Designing a minibinder against guanylate kinase

The target is guanylate kinase from Planctomycetota.

Target sequence: MTKAKKQQNLIIISGPSGVGKSTICEQVVEKLGAFLSVSSTTRTQSETERQGREYNFLPRAEFEEMIQNNDFLEHAEVFGNYYGTPKEPVDEALAAGRIVILEIDVQGALQVKKIRPQTRTIFILPPRSRDLRDRIDGRGRGENEKTKKWRLETAGREIAAAWQHYDHMVINDDLSQAVQEVIDIINGKLKGQI

Starting binder sequence: MTEEDREFLAHMLGLLRQGIPDERELVEGMKMPFYEMRVRIKWIRMFLDELARDNPGDPDVQSVTRQLAELKAIYERAYREDRRRRGQ

Co-folded model of the target and the binder:
């Protein structure tokens, strides 16, 4: 497998908060035997999270050292915390010929695509705009209304950015169908010739 | 419909209009497969169907729905022409 063909195994899945992106990623990983990249973060680990499972939880100084060493495919600051995708585990899995899934936001995807242009990008859309608003609002119940509105506006901006820049859109109306569409895209079987 | 809905739809329809291929793009080949544009148009229609249910008879919803149908027809024509130029 050529270097360019192996880079086509690098798959980014993005979507607004609450769209079911993580569930889709989990099922795709299971069905394809794919490697799911574990992002690094400086956010404080919650009591329900495990080191190396949801994230690699790092002190801010260690994260910043990795930035200086160019150890990330992409990184960003979100709500005062850093998030990033470590290069080494991704490159090891790609070298082994595996499908690699990055579950990252649109800004991270654009960074990866710039340096790895054969990367394939998939954006998950909710079936209704109300579902997007309800999911964001419900998760922010302890937040004031101004903060809740800002998050809804942020989701809209993310969708608009993905609209222009992503290779594929998948509507998550039926989970099983959405998972199968993602798998078909990854396997090169989704032909949009109508 | 709300002011937020109107602003979002205006933006998304604007993006659809910007994506209409010009003559150069038809010669060089369209960047986005027809299926992917259909998914985008379908999603906006699902949004509009929701708004129509929640706002019966709203003339703004009706106007945006007509604009979307018009854009869909333009895209379908562009993709048919692209296929003709490629010998498909």
């Amino acid at each position: 497998m050529t270097k360019a063909k192996k880079q086509q195994n690098l798959i980014i899945i993005s979507g607004p908060s609450g769209v079911g992106k993580s569930t889709i990623c989990e099922q795709v990983v299971e069905k394809l035997g794919a490697f799911l990249s574990v992002s690094s973060t400086t956010r404080t680990q919650s009591e329900t999270e495990r080191q190396g499972r949801e994230y690699n939880f790092l002190p801010r100084a260690e994260f910043e050292e990795m930035i200086q060493n160019n150890d990330f495919l992409e990184h960003a600051e979100v709500f005062g915390n850093y998030y990033g995708t470590p290069k080494e585990p991704v490159d090891e899995a790609l070298a082994a010929g595996r499908i690699v899934i990055l579950e990252i936001d649109v800004q991270g995807a654009l960074q990866v695509k710039k340096i790895r242009p054969q990367t394939r990008t998939i954006f998950i859309l909710p079936p209704r705009s109300r579902d997007l608003r309800d999911r964001i609002d419900g998760r922010g119940r302890g937040e004031n209304e101004k903060t809740k509105k800002w998050r809804l506006e942020t989701a809209g901006r993310e969708i608009a950015a993905a609209w222009q820049h992503y290779d594929h859109m998948v509507i998550n109306d039926d989970l099983s169908q959405a998972v199968q569409e993602v798998i078909d895209i990854i396997n090169g079987k989704l032909k949009g010739q109508i | 419909m709300t002011e937020e809905d109107r602003e979002f739809l205006a933006h998304m329809l604007g993006l659809l209009r910007q994506g209409i291929p010009d003559e150069r793009e038809l010669v060089e080949g369209m960047k986005m497969p027809f299926y992917e544009m259909r998914v985008r148009i379908k999603w906006i229609r699902m949004f509009l169907d929701e708004l129509a249910r929640d706002n019966p008879g709203d003339p703004d919803v009706q106007s945006v729905t007509r604009q979307l149908a018009e854009l869909k027809a333009i895209y379908e024509r562009a993709y048919r022409e692209d296929r003709r130029r490629r010998g498909q």

All structures and effects on binding described here are computer predictions, and none has been measured.

The first trial, H11F, leaves predicted affinity about the same. In the binder's first helix, His11 only grazes the target's Ala160, whereas the larger phenylalanine reaches Gly156 and Ile159. The binder shifts, and its Met12 and Leu15 lose contacts, which may offset the new packing. The starting design remains the parent, the best design so far.

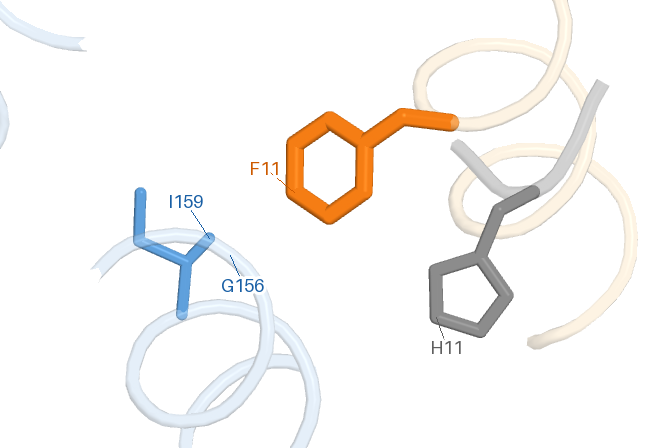
H11F near the target's Gly156 and Ile159, with the old binder laid onto the new pose, the old side chain gray, the new one orange and target residues blue. Here and below, any dashes link polar atoms that lie close in one sampled model; the text goes by what most predictions agree on, which may be fewer bonds.

P59E in trial 2 is also predicted to be neutral and is not kept. Neither proline nor glutamate at this position in the binder's third helix makes steady contact with the target.

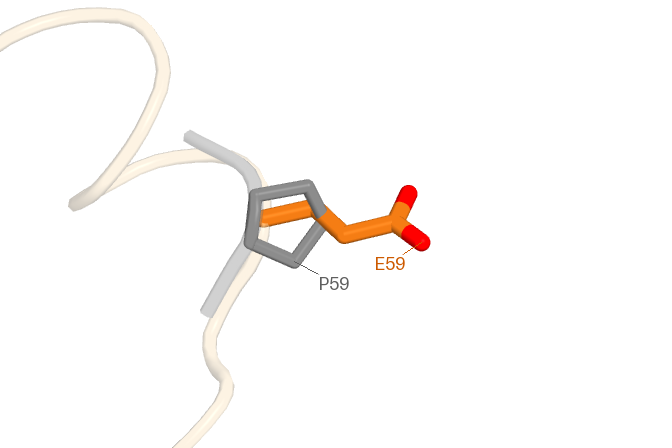
P59E, with no target residue close enough to be drawn.

Trial 3 pairs E4D with F8S, for a large predicted loss. In the parent's first helix, Glu4 lies against the target's Lys149 and Phe8 against Gly156, and neither shorter replacement holds a contact. Losing the aromatic ring plausibly outweighs any relief of repulsion between Glu4 and the target's Glu153, but the swaps are not tested separately. Both are dropped.

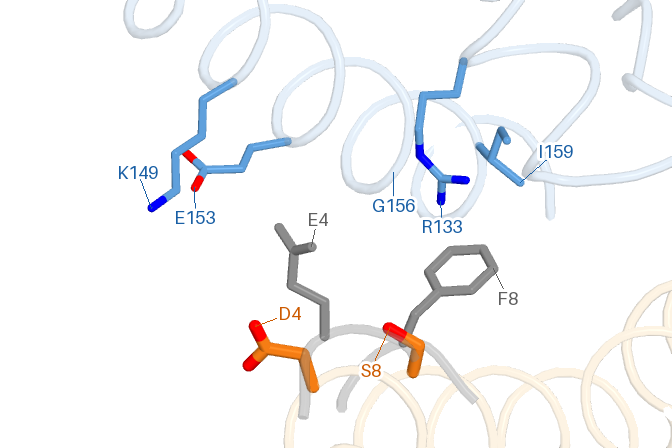
E4D and F8S with the target's Arg133, Lys149, Glu153, Gly156 and Ile159.

With F47M in trial 4, predicted affinity hardly moves. Phe47, in the binder's second helix, touches the target's Ser129, and the flexible methionine reaches Arg128 as well. The added contact brings no clear benefit here, so the parent stands.

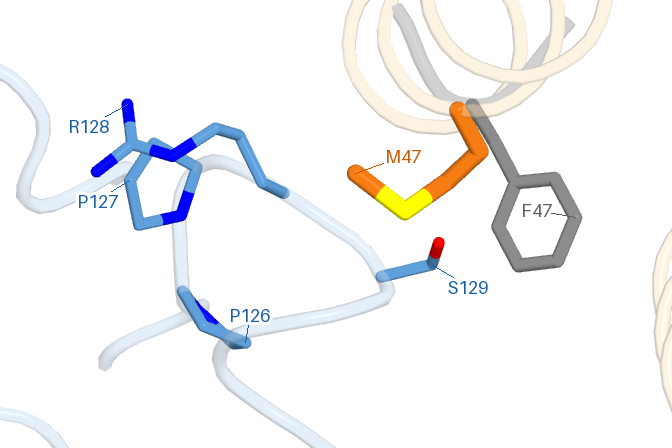
F47M beside target residues Pro126, Pro127, Arg128 and Ser129.

Trial 5, G19L, is expected to help. The binder's Gly19 has no steady contact, while leucine rests against the target's Gln164. The binder's Gln18 also gains a hydrogen bond to Gln164, though Leu16 leaves the target's Trp163. Leucine probably fills unused space, and it may steady the first helix better than glycine does. This design becomes the parent.

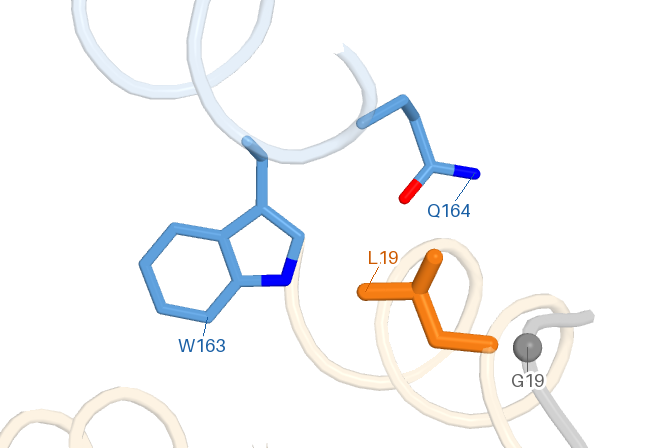
G19L with the target's Trp163 and Gln164.

Trial 6 repeats F47M with Leu19 in place, and predicted affinity is higher. Methionine again adds the target's Arg128 to the Ser129 contact, so its own contacts do not explain the different result. The first helix also resettles, with the binder's Phe8 moving from Gly156 to the target's Ser129 and Leu132, which may contribute. Met47 is carried forward.

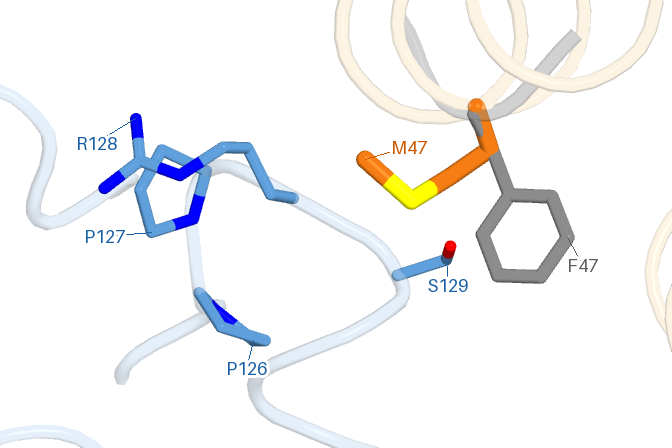
F47M alongside the target's Pro126, Pro127, Arg128 and Ser129.

Combining H11F and M47Q in trial 7 gives no clear predicted change. Phe11 meets the target's Gly156, Ile159 and Ala160 where histidine had no steady partner, and Gln47 trades methionine's packing for a hydrogen bond to the target's Pro127 backbone. Salt bridges form to the target's Arg128 and Arg130, but the one to Arg133 breaks. These changes may cancel, and neither swap is kept.

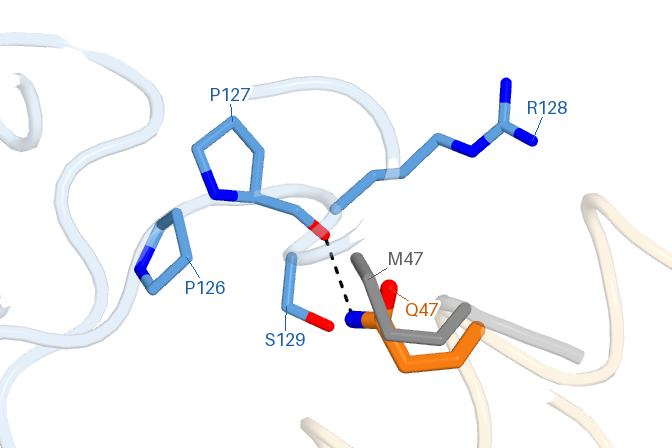
M47Q with target residues Pro126, Pro127, Arg128 and Ser129.

R40Q, in trial 8, makes predicted affinity much lower. From the binder's second helix, Arg40 hydrogen bonds to the backbone of the target's Trp163 and Tyr166 and lies against Trp163 and Met169. Glutamine retains only the packing with Trp163. It seems to lack the reach and the array of hydrogen-bond donors that this backbone site needs, so Arg40 stays.

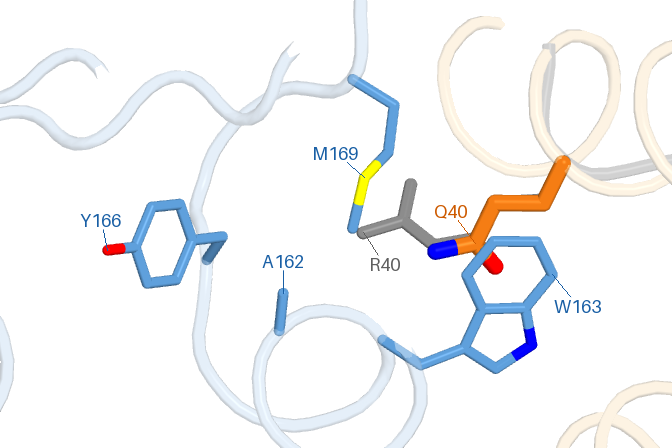
R40Q among the target's Ala162, Trp163, Tyr166 and Met169.

Trial 9 introduces F8N and L15N, which together are expected to hurt badly. Phe8 had covered the target's Ser129, Leu132 and Arg133, while Asn8 touches only Ala160. Leu15 had met the target's Ile159, Ala160 and Trp163, while Asn15 touches Trp163 and hydrogen bonds to Gln164. Small polar groups appear to be poor substitutes for this hydrophobic cover, though the loss cannot be assigned to either swap. The parent is unchanged.

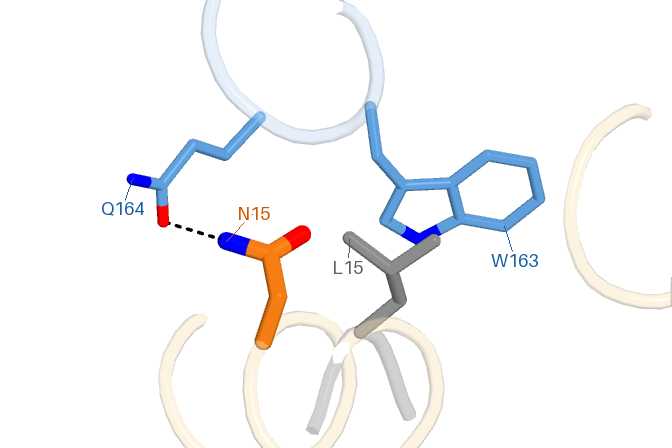
L15N near the target's Trp163 and Gln164, with the old binder laid onto the new pose.

In trial 10, H11F together with E23L brings a predicted gain. Neither original residue has a steady contact, but Phe11 now sits against the target's Leu152 and Gly156, and Leu23 against Trp163. The first helix shifts, bringing the binder's Phe8 to Leu152 and Leu15 to Gly156. Nonpolar contact spread along the helix is a likely explanation. H11F gave no gain in earlier settings and E23L is never tried alone, so the credit belongs to the pair, which enters the parent.

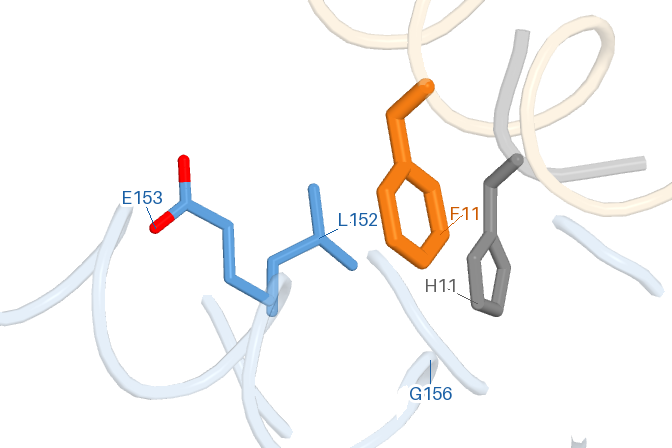
H11F near the target's Leu152, Glu153 and Gly156, with the old binder laid onto the new pose.

Predicted affinity is essentially unchanged by D5Q in trial 11. The binder's Asp5 forms a salt bridge with the target's Arg133, and neutral glutamine makes no steady contact. The bridge apparently adds little, as is common for charge pairs exposed to water. The parent keeps Asp5.

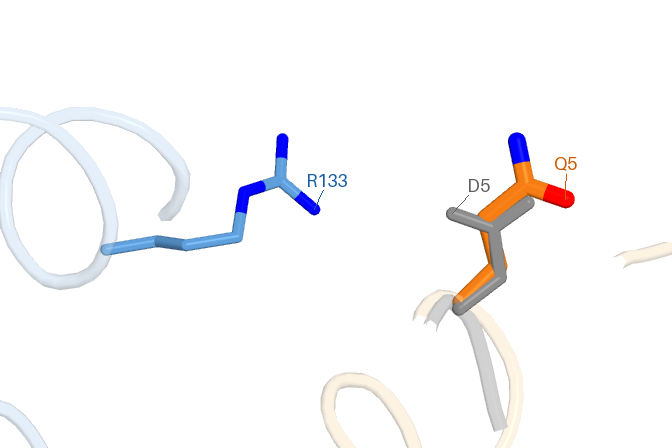
D5Q with the target's Arg133.

Trial 12 tests M47Q alone, with no appreciable predicted effect. Methionine's packing with the target's Arg128 and Ser129 gives way to hydrogen bonds with the Pro127 backbone and Ser129, while the binder's Glu50 loses a hydrogen bond to Ser129. This loop seems to accept polar or nonpolar contact about equally. Met47 remains.

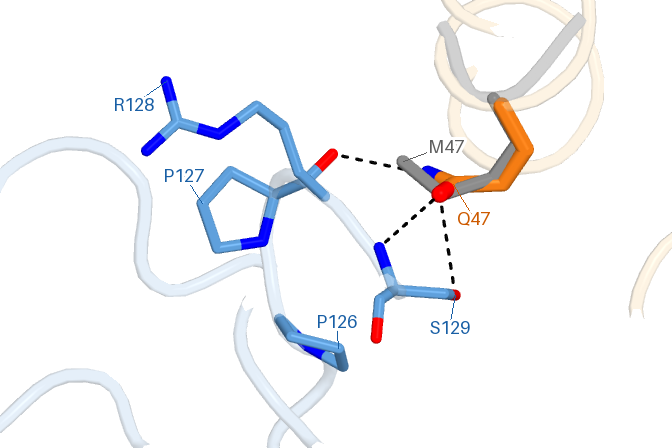
M47Q next to the target's Pro126, Pro127, Arg128 and Ser129.

For E36D in trial 13, the prediction is again level with the parent. In the binder's second helix, the shorter aspartate keeps the hydrogen bond and packing with the target's His168 but loses glutamate's bond to the Met169 backbone. That bond appears dispensable, though the swap offers no advantage and is dropped.

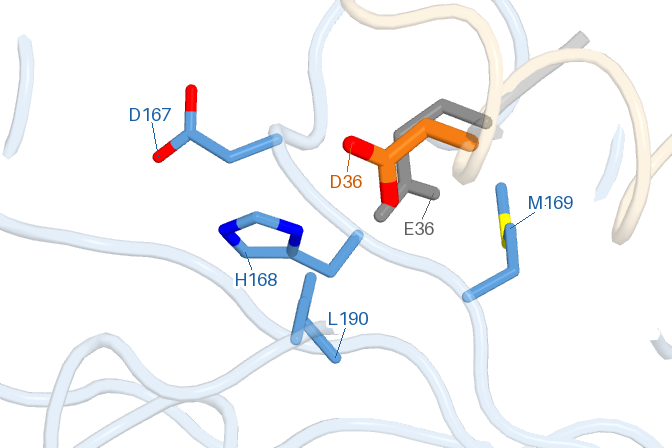
E36D with the target's Asp167, His168, Met169 and Leu190.

Trial 14 applies L19E and L23V, and predicted affinity is lower. In this parent, Leu19 nestles among the target's Ile159, Ala160 and Trp163, with a backbone hydrogen bond to Trp163. Glutamate keeps only the packing with Trp163, which Val23 also still touches. A charge on this hydrophobic patch is a plausible cause, although the smaller valine may contribute. Both leucines stay.

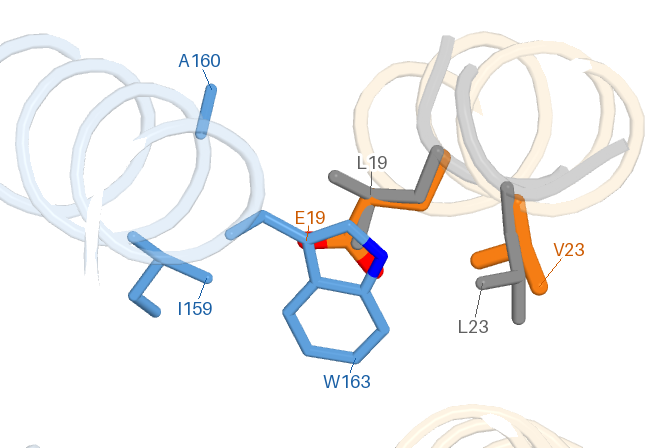
L19E and L23V with the target's Ile159, Ala160 and Trp163.

K42Y in trial 15 yields neither a predicted gain nor a loss. Lysine and tyrosine at this second-helix position both lean on the target's Ile171, and the ring finds no further steady partner. The swap is not adopted.

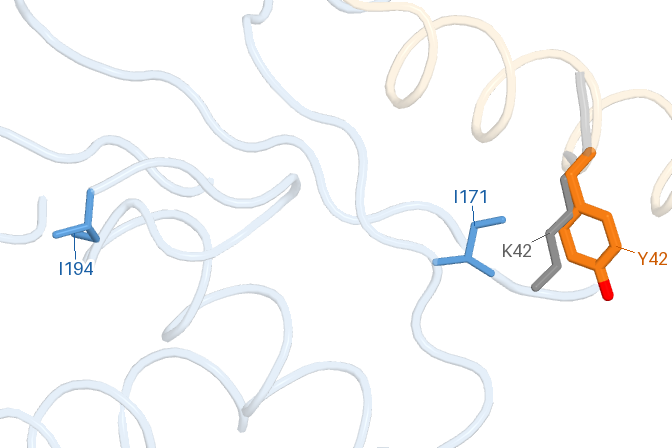
K42Y near the target's Ile171 and Ile194.

The best design overall comes from trial 10 and carries H11F, G19L, E23L and F47M. Its predicted affinity is much higher than the starting design's, and its interface is modelled with confidence.

Final binder sequence: MTEEDREFLAFMLGLLRQLIPDLRELVEGMKMPFYEMRVRIKWIRMMLDELARDNPGDPDVQSVTRQLAELKAIYERAYREDRRRRGQ

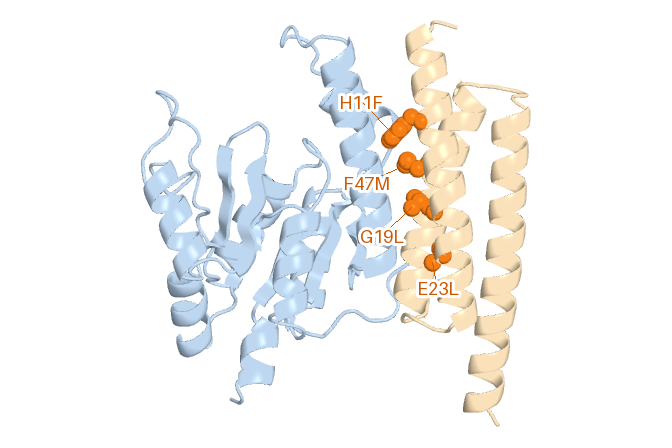
The final complex, with the target pale blue, the binder pale orange and side chains that differ from the start shown as orange spheres.

The predictions favor a hydrophobic face on the binder's first helix, running along the target from Leu152 past Gly156, Ile159 and Ala160 to Trp163. Phenylalanines at binder positions 8 and 11 and leucines at 15, 19 and 23 supply it. Apart from the gain with Leu19, the support comes from paired swaps, so it is firmer for the face than for any one residue.

On the second helix, the predictions favor arginine at 40, whose hydrogen bonds to the target backbone at Trp163 and Tyr166 appear central. The binder's Trp43 sits among the target's Leu125, Ile159, Trp163 and Ile171, and Glu50 hydrogen bonds to the loop-to-helix stretch at Ser129 and Arg130. Neither is varied, so their importance is inferred from structure alone. Position 47 accepts methionine or glutamine, and Gln5, Asp36 and Tyr42 are each tolerated.

The changes to avoid, by these predictions, are shortening Arg40 to glutamine and putting small polar or charged side chains on the hydrophobic face, particularly at 8, 15 and 19. A neutral swap can merit another look after the parent changes, since its predicted value may depend on how the first helix sits.